Mutating a nanobody against a Paeniclostridium sordellii ASCH domain protein

The target is an ASCH domain-containing protein from Paeniclostridium sordellii.

Target sequence: MKHIMHLKNDYFNLIDKNLKSIELRIYDQKRRLISVGDNIEFVNSLDAKTSILVEVTNIEIFRSFKDLIEHTDKKLLGWAHLSEDTILDKLREIYSIDDENKFGVVKITFKKIER

Starting nanobody, numbered sequentially rather than by an antibody scheme: QVQLQESGGGLVQPGGSLRLSCAASGDLSNLIDVGWYRQSPGKQRELVATIPVNNTAKHVYSVKGRFTISRENAKNAWYLQMNSLKPEDTGVYYCHAFLRRPRSSWGQGTQVTVSS

Predicted structure:
Amino acid sequence: MKHIMHLKNDYFNLIDKNLKSIELRIYDQKRRLISVGDNIEFVNSLDAKTSILVEVTNIEIFRSFKDLIEHTDKKLLGWAHLSEDTILDKLREIYSIDDENKFGVVKITFKKIER
Amino acid sequence: QVQLQESGGGLVQPGGSLRLSCAASGDLSNLIDVGWYRQSPGKQRELVATIPVNNTAKHVYSVKGRFTISRENAKNAWYLQMNSLKPEDTGVYYCHAFLRRPRSSWGQGTQVTVSS
């Protein structure tokens, strides 16, 4: 099954260079449909004509972004140079604490599909 | 249609343990994940633990080592082992199945009360 997800240009480029291989989201209804072996088409938010196709290799669900980050190599998220606290602050600006508590969070590990 | 029935709730002292069970019946062919939610007094229903059914991925991490979800595929059942219980764990616990279609199915809930 193929899923479409949008990424900001900086993170899109990190995936393209094989520097980012983990994405995190709220475990909402759309994310619950993603299974290991599925494909994700990441679309560049800056340029909707460009996309990267990846295969999901692992799915892990956590109660909170804090727990997720504690179990994740920050380099693979694209945040090698940020502290854990800074990462959590950025996530708080994007995702509400109410949604995090209600749904939990998901760690999606993937590999780029080579031509 | 999927029907879910919880069991195992009750009154327990702080530091104690409970094991919740969920028995599922009906058409489970579209099952995506299973789990447990809770609703404490005055709060919204929140995720406690969940486990995808069609992934080969690792066990789902729920509550800092105190709660463990497990699934018994042969019996269409899943469990929540709750250890080191605290008063803030008090609430109604619901088992949940998420399906590709129709989507969510919920149990009726089982009361867990942690009180000295």
């Amino acid at each position: 099954m193929k899923h479409i997800m949008h990424l900001k240009n900086d993170y899109f480029n990190l995936i393209d260079k094989n520097l980012k291989s983990i994405e995190l989201r709220i475990y909402d209804q759309k994310r619950r449909l993603i299974s290991v072996g599925d494909n994700i088409e990441f679309v560049n938010s800056l340029d909707a004509k460009t996309s990267i196709l990846v295969e999901v290799t692992n799915i892990e669900i956590f109660r909170s972004f804090k727990d997720l980050i504690e179990h994740t190599d920050k380099k693979l998220l694209g945040w090698a140079h940020l502290s854990e606290d800074t990462i959590l602050d950025k996530l708080r600006e994007i995702y509400s604490i109410d949604d995090e508590n209600k749904f939990g969070v998901v760690k999606i590990t993937f590999k780029k599909i080579e031509r | 249609q999927v029907q879910l029935q919880e069991s195992g709730g009750g009154l327990v002292q702080p530091g104690g343990s409970l094991r919740l069970s969920c028995a599922a019946s009906g058409d489970l062919s579209n099952l995506i994940d299973v789990g447990w939610y809770r609703q404490s007094p005055g709060k919204q229903r929140e995720l406690v633990a969940t486990i995808p059914v069609n992934n080969t991925a690792k066990h789902v991490y729920s509550v800092k080592g105190r709660f463990t979800i497990s699934r018994e595929n042969a019996k269409n059942a899943w469990y929540l082992q709750m250890n080191s219980l605290k008063p803030e764990d008090t609430g109604v616990y619901y088992c949940h199945a998420f399906l590709r279609r129709p989507r969510s199915s919920w149990g009726q809930g089982t009361q867990v009360t942690v009180s000295s």

Every structure and outcome below is a computed prediction, with nothing measured in the lab.

Round 1 made the mutation Phe98Leu in the nanobody's CDR3, a predicted loss. The aromatic ring had rested against Gln29 and Arg32 on a target helix. With leucine, the complex could not be modelled with confidence, so there were no reliable new contacts to compare. A shorter, branched side chain may fill this space poorly. The starting design remained the incumbent, the best design so far and the basis for the next mutation.

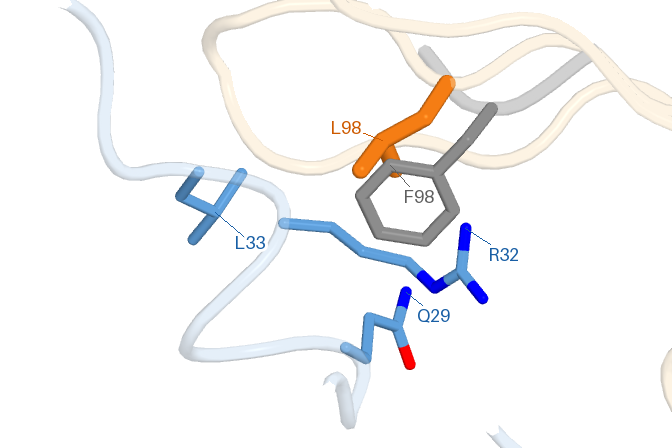
Phe98Leu near target Gln29, Arg32 and Leu33, with the old side chain in gray, the new one in orange and target residues in blue. Dashes in these pictures mark polar contacts in a single prediction; only those that persist from model to model count as bonds in the text.

In round 2, Pro52Thr in CDR2 was predicted to strengthen binding. Proline had packed against Ile61 on a target strand, whereas threonine made no consistent contact, but the whole nanobody shifted. Its Ile32 met target Gln29, and its framework Tyr37 packed against target Lys102 and hydrogen bonded to that residue's backbone. In exchange, nanobody Asp33 lost a hydrogen bond to target Tyr27, and nanobody Leu47 lost backbone hydrogen bonds to target Arg63 and Asn101. Removing the rigid proline may have let the loop settle differently. The mutation entered the incumbent.

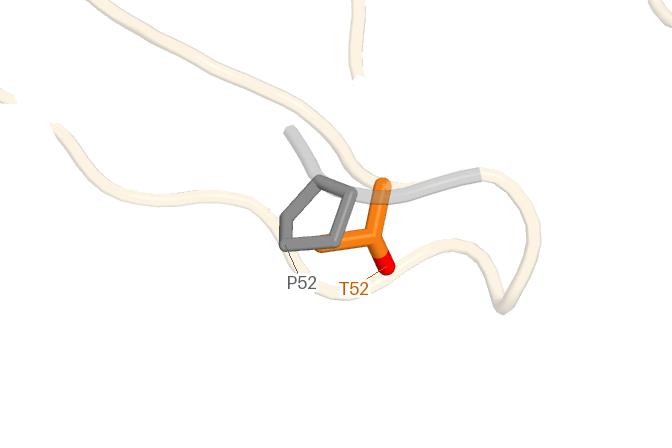
Pro52Thr, with the old binder laid onto the new pose and no target residue close enough to draw.

Round 3 tried Thr50Val, also in CDR2, and gave a predicted gain. Both side chains only grazed target Tyr27, Arg32 and Ile61, so the contacts do not explain the result. Valine has nearly the shape of threonine, with a methyl in place of the hydroxyl, which may suit the largely nonpolar surroundings of the target's tyrosine ring and isoleucine. Val50 was carried forward.

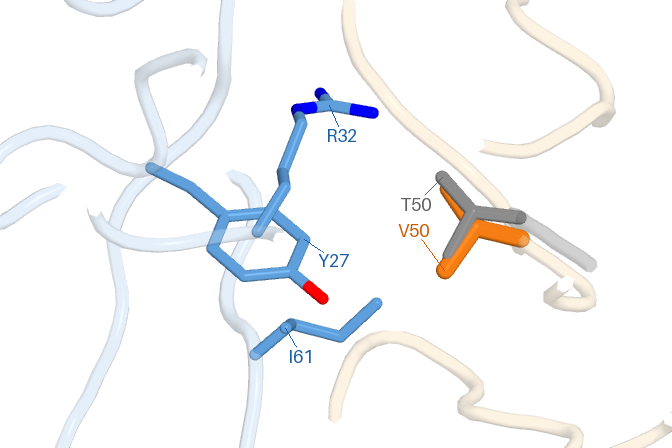
Thr50Val beside target Tyr27, Arg32 and Ile61.

Asp33Glu, the CDR1 mutation of round 4, was expected to hurt. Glutamate kept aspartate's salt bridge to target Arg32, added packing against that arginine and Tyr27, and hydrogen bonded to the tyrosine. Nanobody Lys58 and Pro102 also gained contacts. However, nanobody Tyr37 no longer packed against target Lys102, nanobody Tyr61 lost its backbone pairing with target Ile61, and nanobody Arg103 lost a hydrogen bond to target Gln29. The longer side chain may have made its local contacts at the expense of the wider fit. Aspartate stayed.

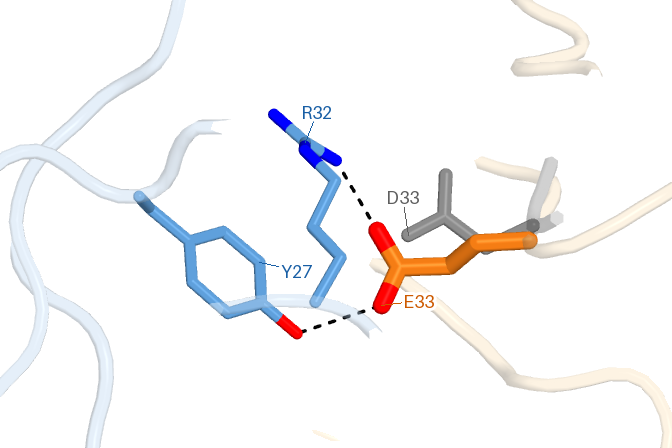
Asp33Glu with target Tyr27 and Arg32.

Round 5 changed the neighboring CDR1 residue with Ile32Leu and produced a poorer predicted binder. Both isomers packed against target Gln29. The hydrogen bond from nanobody Arg103 to that glutamine gave way to one from the backbone of nanobody Arg100. This exchange offers no clear reason for the loss, although it illustrates that side chains of equal size need not be interchangeable. The incumbent kept isoleucine.

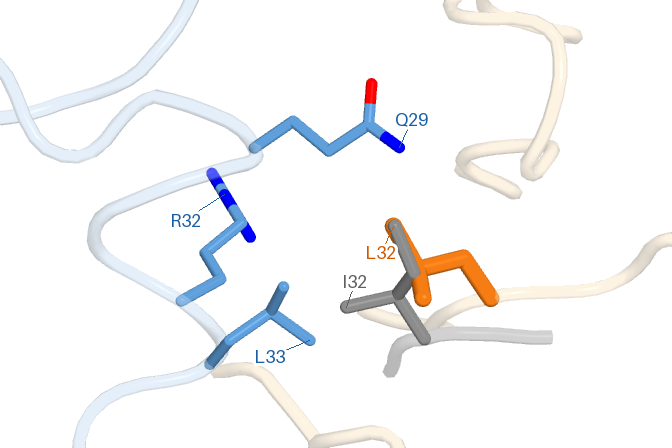
Ile32Leu near target Gln29, Arg32 and Leu33.

Round 6 combined Lys58Leu + Phe98Met, and the design was predicted to bind more tightly. In CDR2, lysine had lain against target Ile59 and Ile61, while leucine touched Ile61. In CDR3, methionine retained phenylalanine's packing against target Arg32 and Phe103 but not Gln29. Elsewhere, nanobody Val53 reached target Leu33 and nanobody Asn54 hydrogen bonded to target Ser35, while nanobody Arg103 lost its bond to Gln29.

Leucine plausibly suits a strand surface of isoleucines, and unbranched methionine may adapt to a space that leucine handled poorly in round 1. Since the mutations came together, neither could be credited alone. Both joined the incumbent.

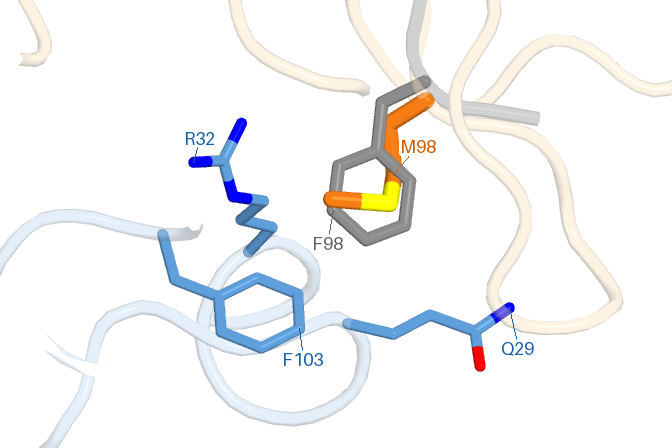
Phe98Met with target Gln29, Arg32 and Phe103.

In round 7, Arg101Tyr in CDR3 left predicted binding about the same. Neither arginine nor tyrosine held a lasting contact with the target, so trading a charge for an aromatic ring apparently had little to act on. The mutation was not kept.

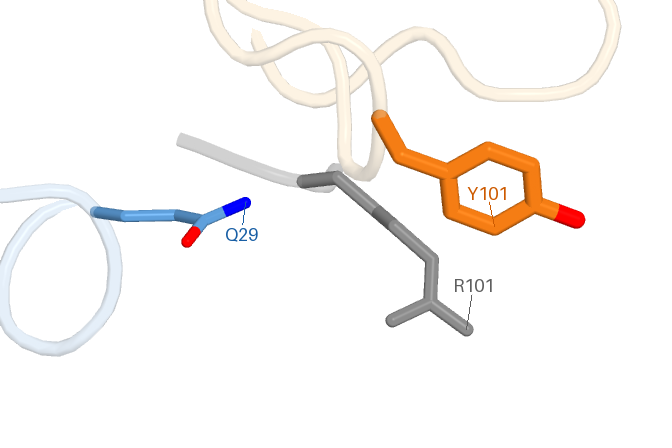
Arg101Tyr near target Gln29.

Round 8 tested Arg101Lys at the same position, with no real predicted change. Lysine preserved the positive charge and likewise found no regular partner. Together, the two substitutions suggested that this side chain contributes little to the interface. Arginine remained.

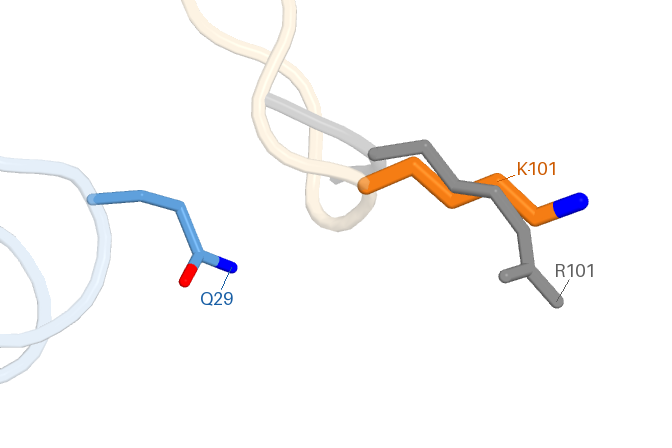
Arg101Lys near target Gln29.

Ile32Gln in round 9 was predicted to be neutral. Where isoleucine had simply packed against target Gln29, glutamine hydrogen bonded to both its side chain and its backbone, and also touched target Leu33. Nanobody Val53 lost its own contact with that leucine. New hydrogen bonds need not bring a net benefit, since polar groups must give up bonds to water to form them. The incumbent was unchanged.

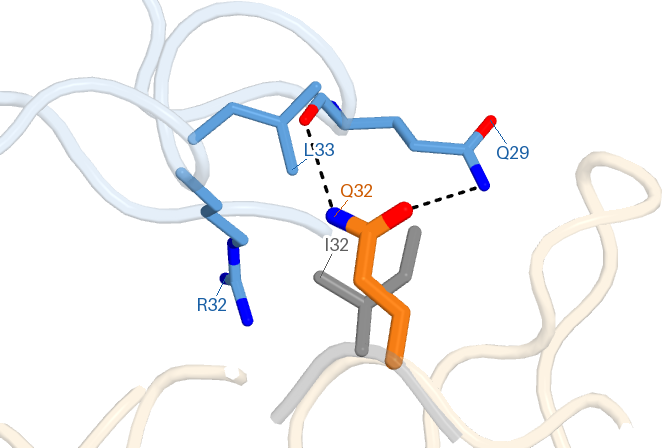
Ile32Gln with target Gln29, Arg32 and Leu33.

Round 10 applied Asp33Glu to the updated incumbent and was predicted to weaken binding. Glutamate preserved the salt bridge to target Arg32 and added packing against it. As in round 4, nanobody Tyr37 lost its packing against target Lys102, and this time nanobody Val53 also parted from target Leu33. A loss in both backgrounds supported the idea that the extra methylene is hard to accommodate. The mutation was dropped.

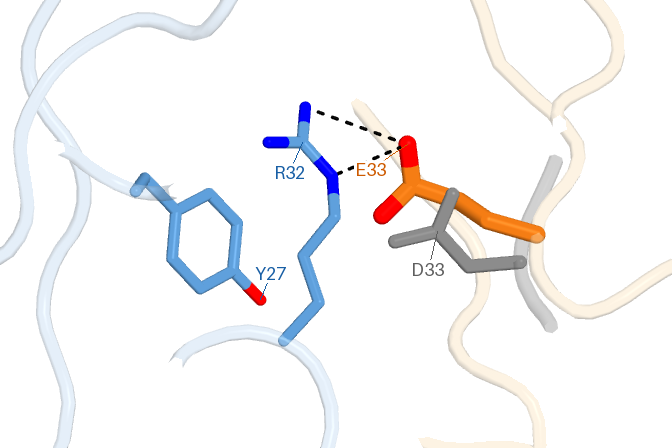
Asp33Glu in the updated design, beside target Tyr27 and Arg32.

Round 11 introduced Asn54Asp in CDR2, with little predicted effect. Aspartate still touched Ser35 in a target loop but lacked asparagine's hydrogen bond to it, and the backbone pairing between nanobody Tyr61 and target Ile61 also disappeared. The contacts alone would not have suggested an even result, a reminder that one missing bond is weak evidence. Asparagine was retained.

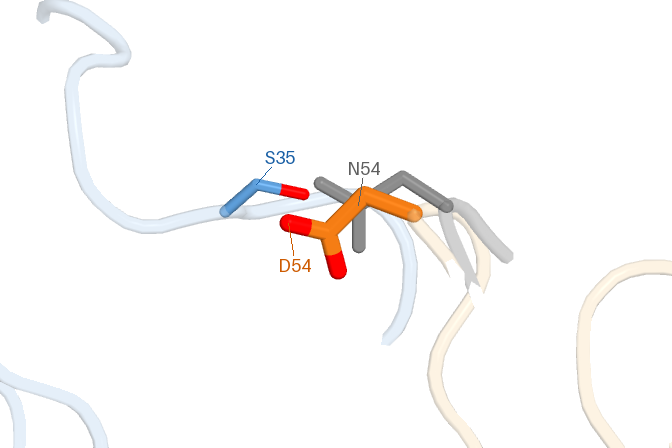
Asn54Asp beside target Ser35.

With Asp33Ser, round 12 yielded a better predicted binder. The salt bridge to target Arg32 was replaced by a hydrogen bond from serine. CDR2 also engaged differently: Thr52 packed against target Arg32, Asn54 hydrogen bonded to the backbone of target Leu33, and Leu58 reached target Ile59, although Val53 lost its packing against Leu33. Given the glutamate results, a small side chain that leaves room around the arginine seemed more valuable than a complementary charge. Ser33 became part of the incumbent.

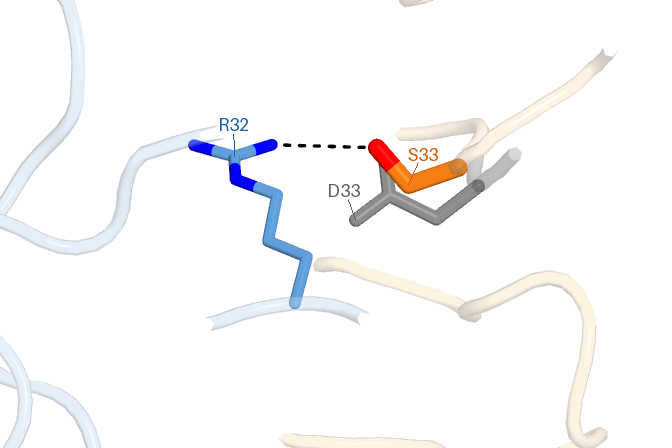
Asp33Ser with target Arg32.

In round 13, Leu99Ala in CDR3 brought neither a predicted gain nor a loss. Leucine had only brushed target Gln29, and with alanine the backbone at this position hydrogen bonded to that residue. The bulky side chain appeared dispensable, but removing it offered no advantage, so leucine stayed.

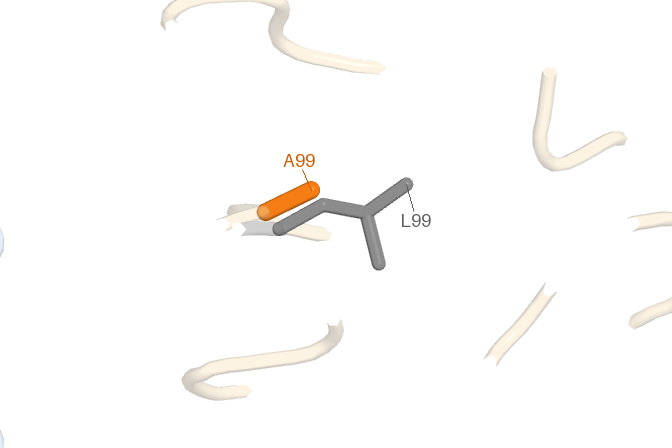
Leu99Ala, with no target residue close enough to draw.

Round 14 paired Ile32Met + Leu58Ser and gave a large predicted loss. Methionine packed against target Leu33 in place of isoleucine's contact with Gln29. Serine still touched target Ile61 but no longer reached Ile59. A small polar group probably covers those isoleucines poorly, yet position 32 had also proved sensitive in round 5, so either mutation or both could have been responsible. Neither was kept.

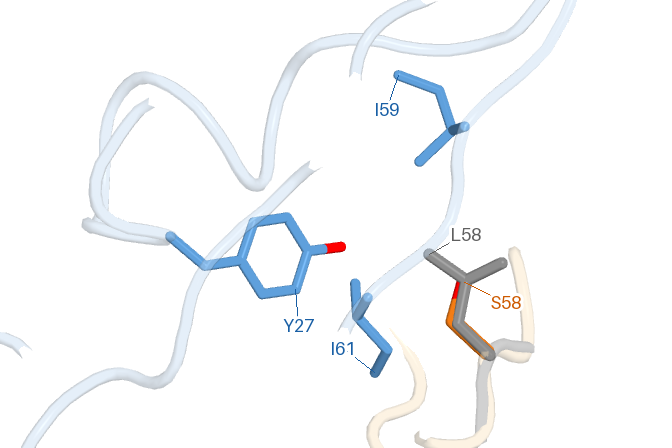
Leu58Ser near target Tyr27, Ile59 and Ile61.

Ser33Asn, tried in round 15, was predicted to bind more weakly. Asparagine kept the hydrogen bond to target Arg32 and added packing against it. However, the contacts that nanobody Thr52, Asn54 and Leu58 had gained in round 12 all disappeared. Because asparagine is uncharged and about the size of aspartate, this pointed to small size, more than the removal of charge, as serine's advantage. The incumbent kept serine.

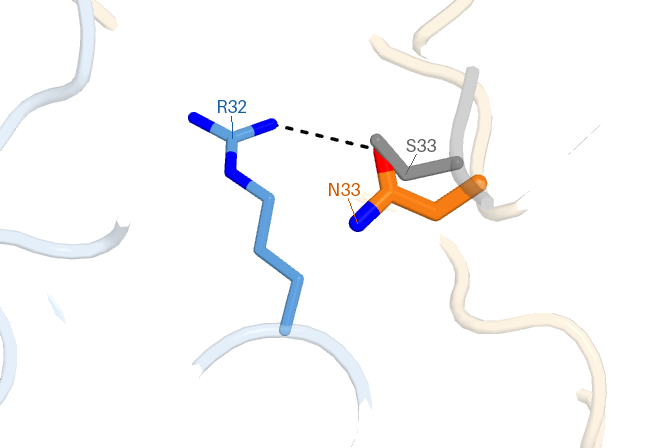
Ser33Asn with target Arg32.

Round 16 made Leu58Lys + Pro102Leu, a combination expected to hurt. Like leucine, lysine packed against target Ile59 and Ile61, and it added a hydrogen bond to the backbone of Ile59. In CDR3, proline had made no dependable contact, whereas the backbone of leucine hydrogen bonded to target Gln29. Nanobody Leu47 lost its packing against target Ile61. The result was consistent with a preference for a nonpolar residue at position 58, though the proline replacement could also have contributed. Both mutations were discarded.

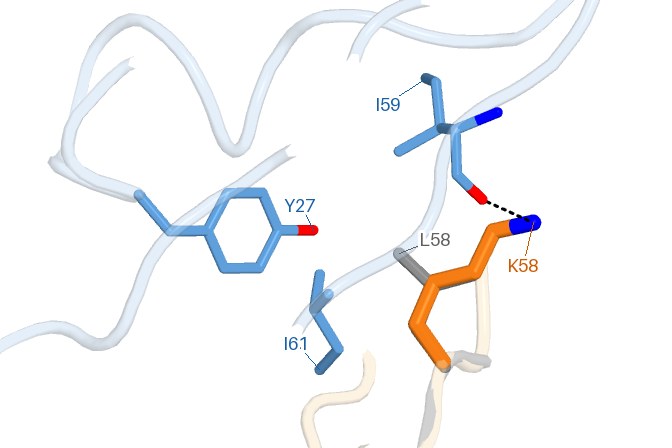
Leu58Lys near target Tyr27, Ile59 and Ile61.

In round 17, Val53Ile + Leu99Tyr left the prediction essentially level. The larger isoleucine in CDR2 turned a glancing contact with target Leu33 into real packing, while tyrosine in CDR3 only skimmed target Gln29, as leucine had. Added bulk at these apparently peripheral positions brought no net benefit, and the incumbent stood.

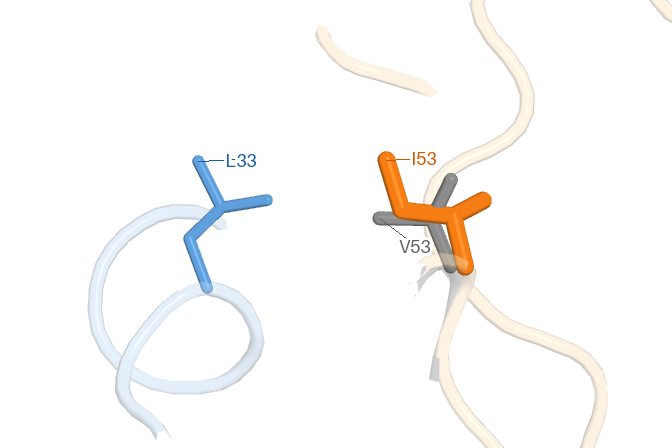
Val53Ile beside target Leu33.

Round 18 tested Arg100Asn in CDR3, which was predicted to make little difference. Arginine had lightly touched target Gln29 and Leu33, and the shorter asparagine made no persistent contact. Those light touches and the positive charge seemed to matter little. The mutation was not carried forward.

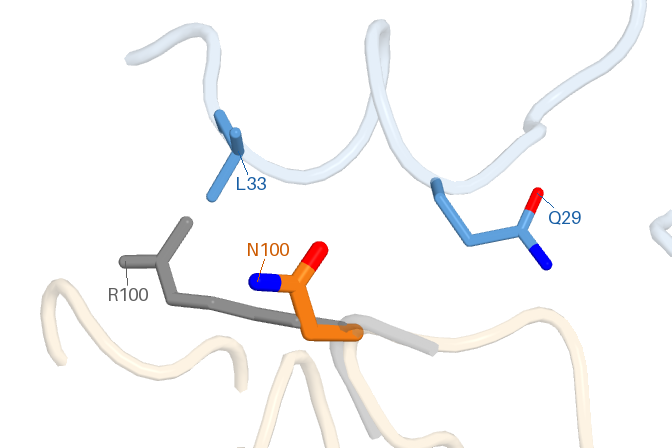
Arg100Asn near target Gln29 and Leu33.

Val53Ala + Pro102Asp in round 19 gave a predicted binder on a par with the incumbent. Alanine gave up valine's faint contact with target Leu33, and aspartate, unlike proline, made a backbone hydrogen bond to target Gln29. Nanobody Thr52 lost its packing against target Arg32, and nanobody Asn54 lost its bond to the Leu33 backbone. These changes may have offset each other or may each have been minor. Neither mutation was adopted.

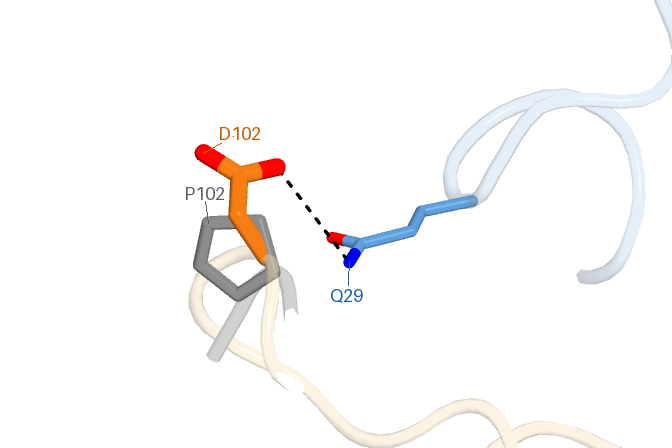
Pro102Asp near target Gln29.

The best design overall was the incumbent from round 12, carrying Asp33Ser + Thr50Val + Pro52Thr + Lys58Leu + Phe98Met. It was a far better predicted binder than the starting nanobody, and its interface was modelled with confidence.

Final nanobody sequence: QVQLQESGGGLVQPGGSLRLSCAASGDLSNLISVGWYRQSPGKQRELVAVITVNNTALHVYSVKGRFTISRENAKNAWYLQMNSLKPEDTGVYYCHAMLRRPRSSWGQGTQVTVSS

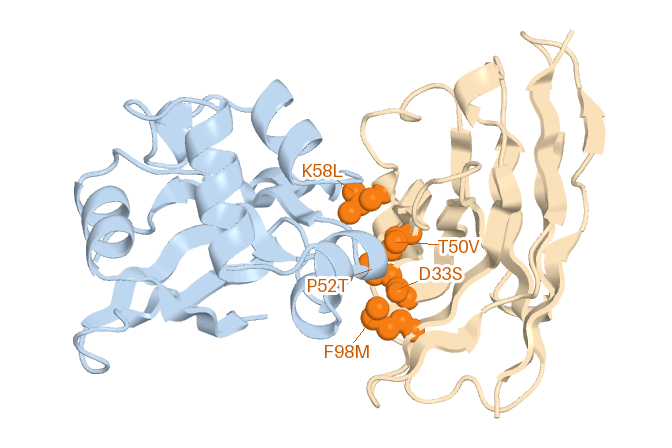
The whole final complex, with the target in pale blue, the nanobody in pale orange and side chains that differ from the start as orange spheres.

The predictions favored a close fit around the target helix bearing Gln29, Arg32 and Leu33. Its Arg32 was best met by a small hydrogen-bonding serine at nanobody position 33, alongside a hydrogen bond from Tyr37 and packing from Thr52 and Met98. Flexible methionine at 98 also reached target Gln29 and Phe103. Isoleucine or glutamine at nanobody position 32 served about equally against Gln29, and threonine was preferred to proline at 52.

Around target Tyr27, Ile59 and Ile61, the predictions favored nonpolar side chains: valine at nanobody position 50 and probably leucine at 58, although 58 was only ever changed in pairs. The unmutated framework supplied much of the remaining interface. Its Leu47, Val60 and Tyr61 covered the target strand at Ile61 and Phe62, with Tyr61 also pairing backbones with Ile61. Its Glu46 formed a salt bridge with target Arg63, and its Tyr37 held target Lys102.

The predictions argued against side chains larger than serine at nanobody position 33, against leucine at 32 or 98 and, less certainly, against serine or lysine at 58. The changes tried at 53, 54 and 99 to 101 offered little. Extra contacts at a mutated residue were a poor guide by themselves, and the favored designs were those in which the interface appeared to fit well as a whole.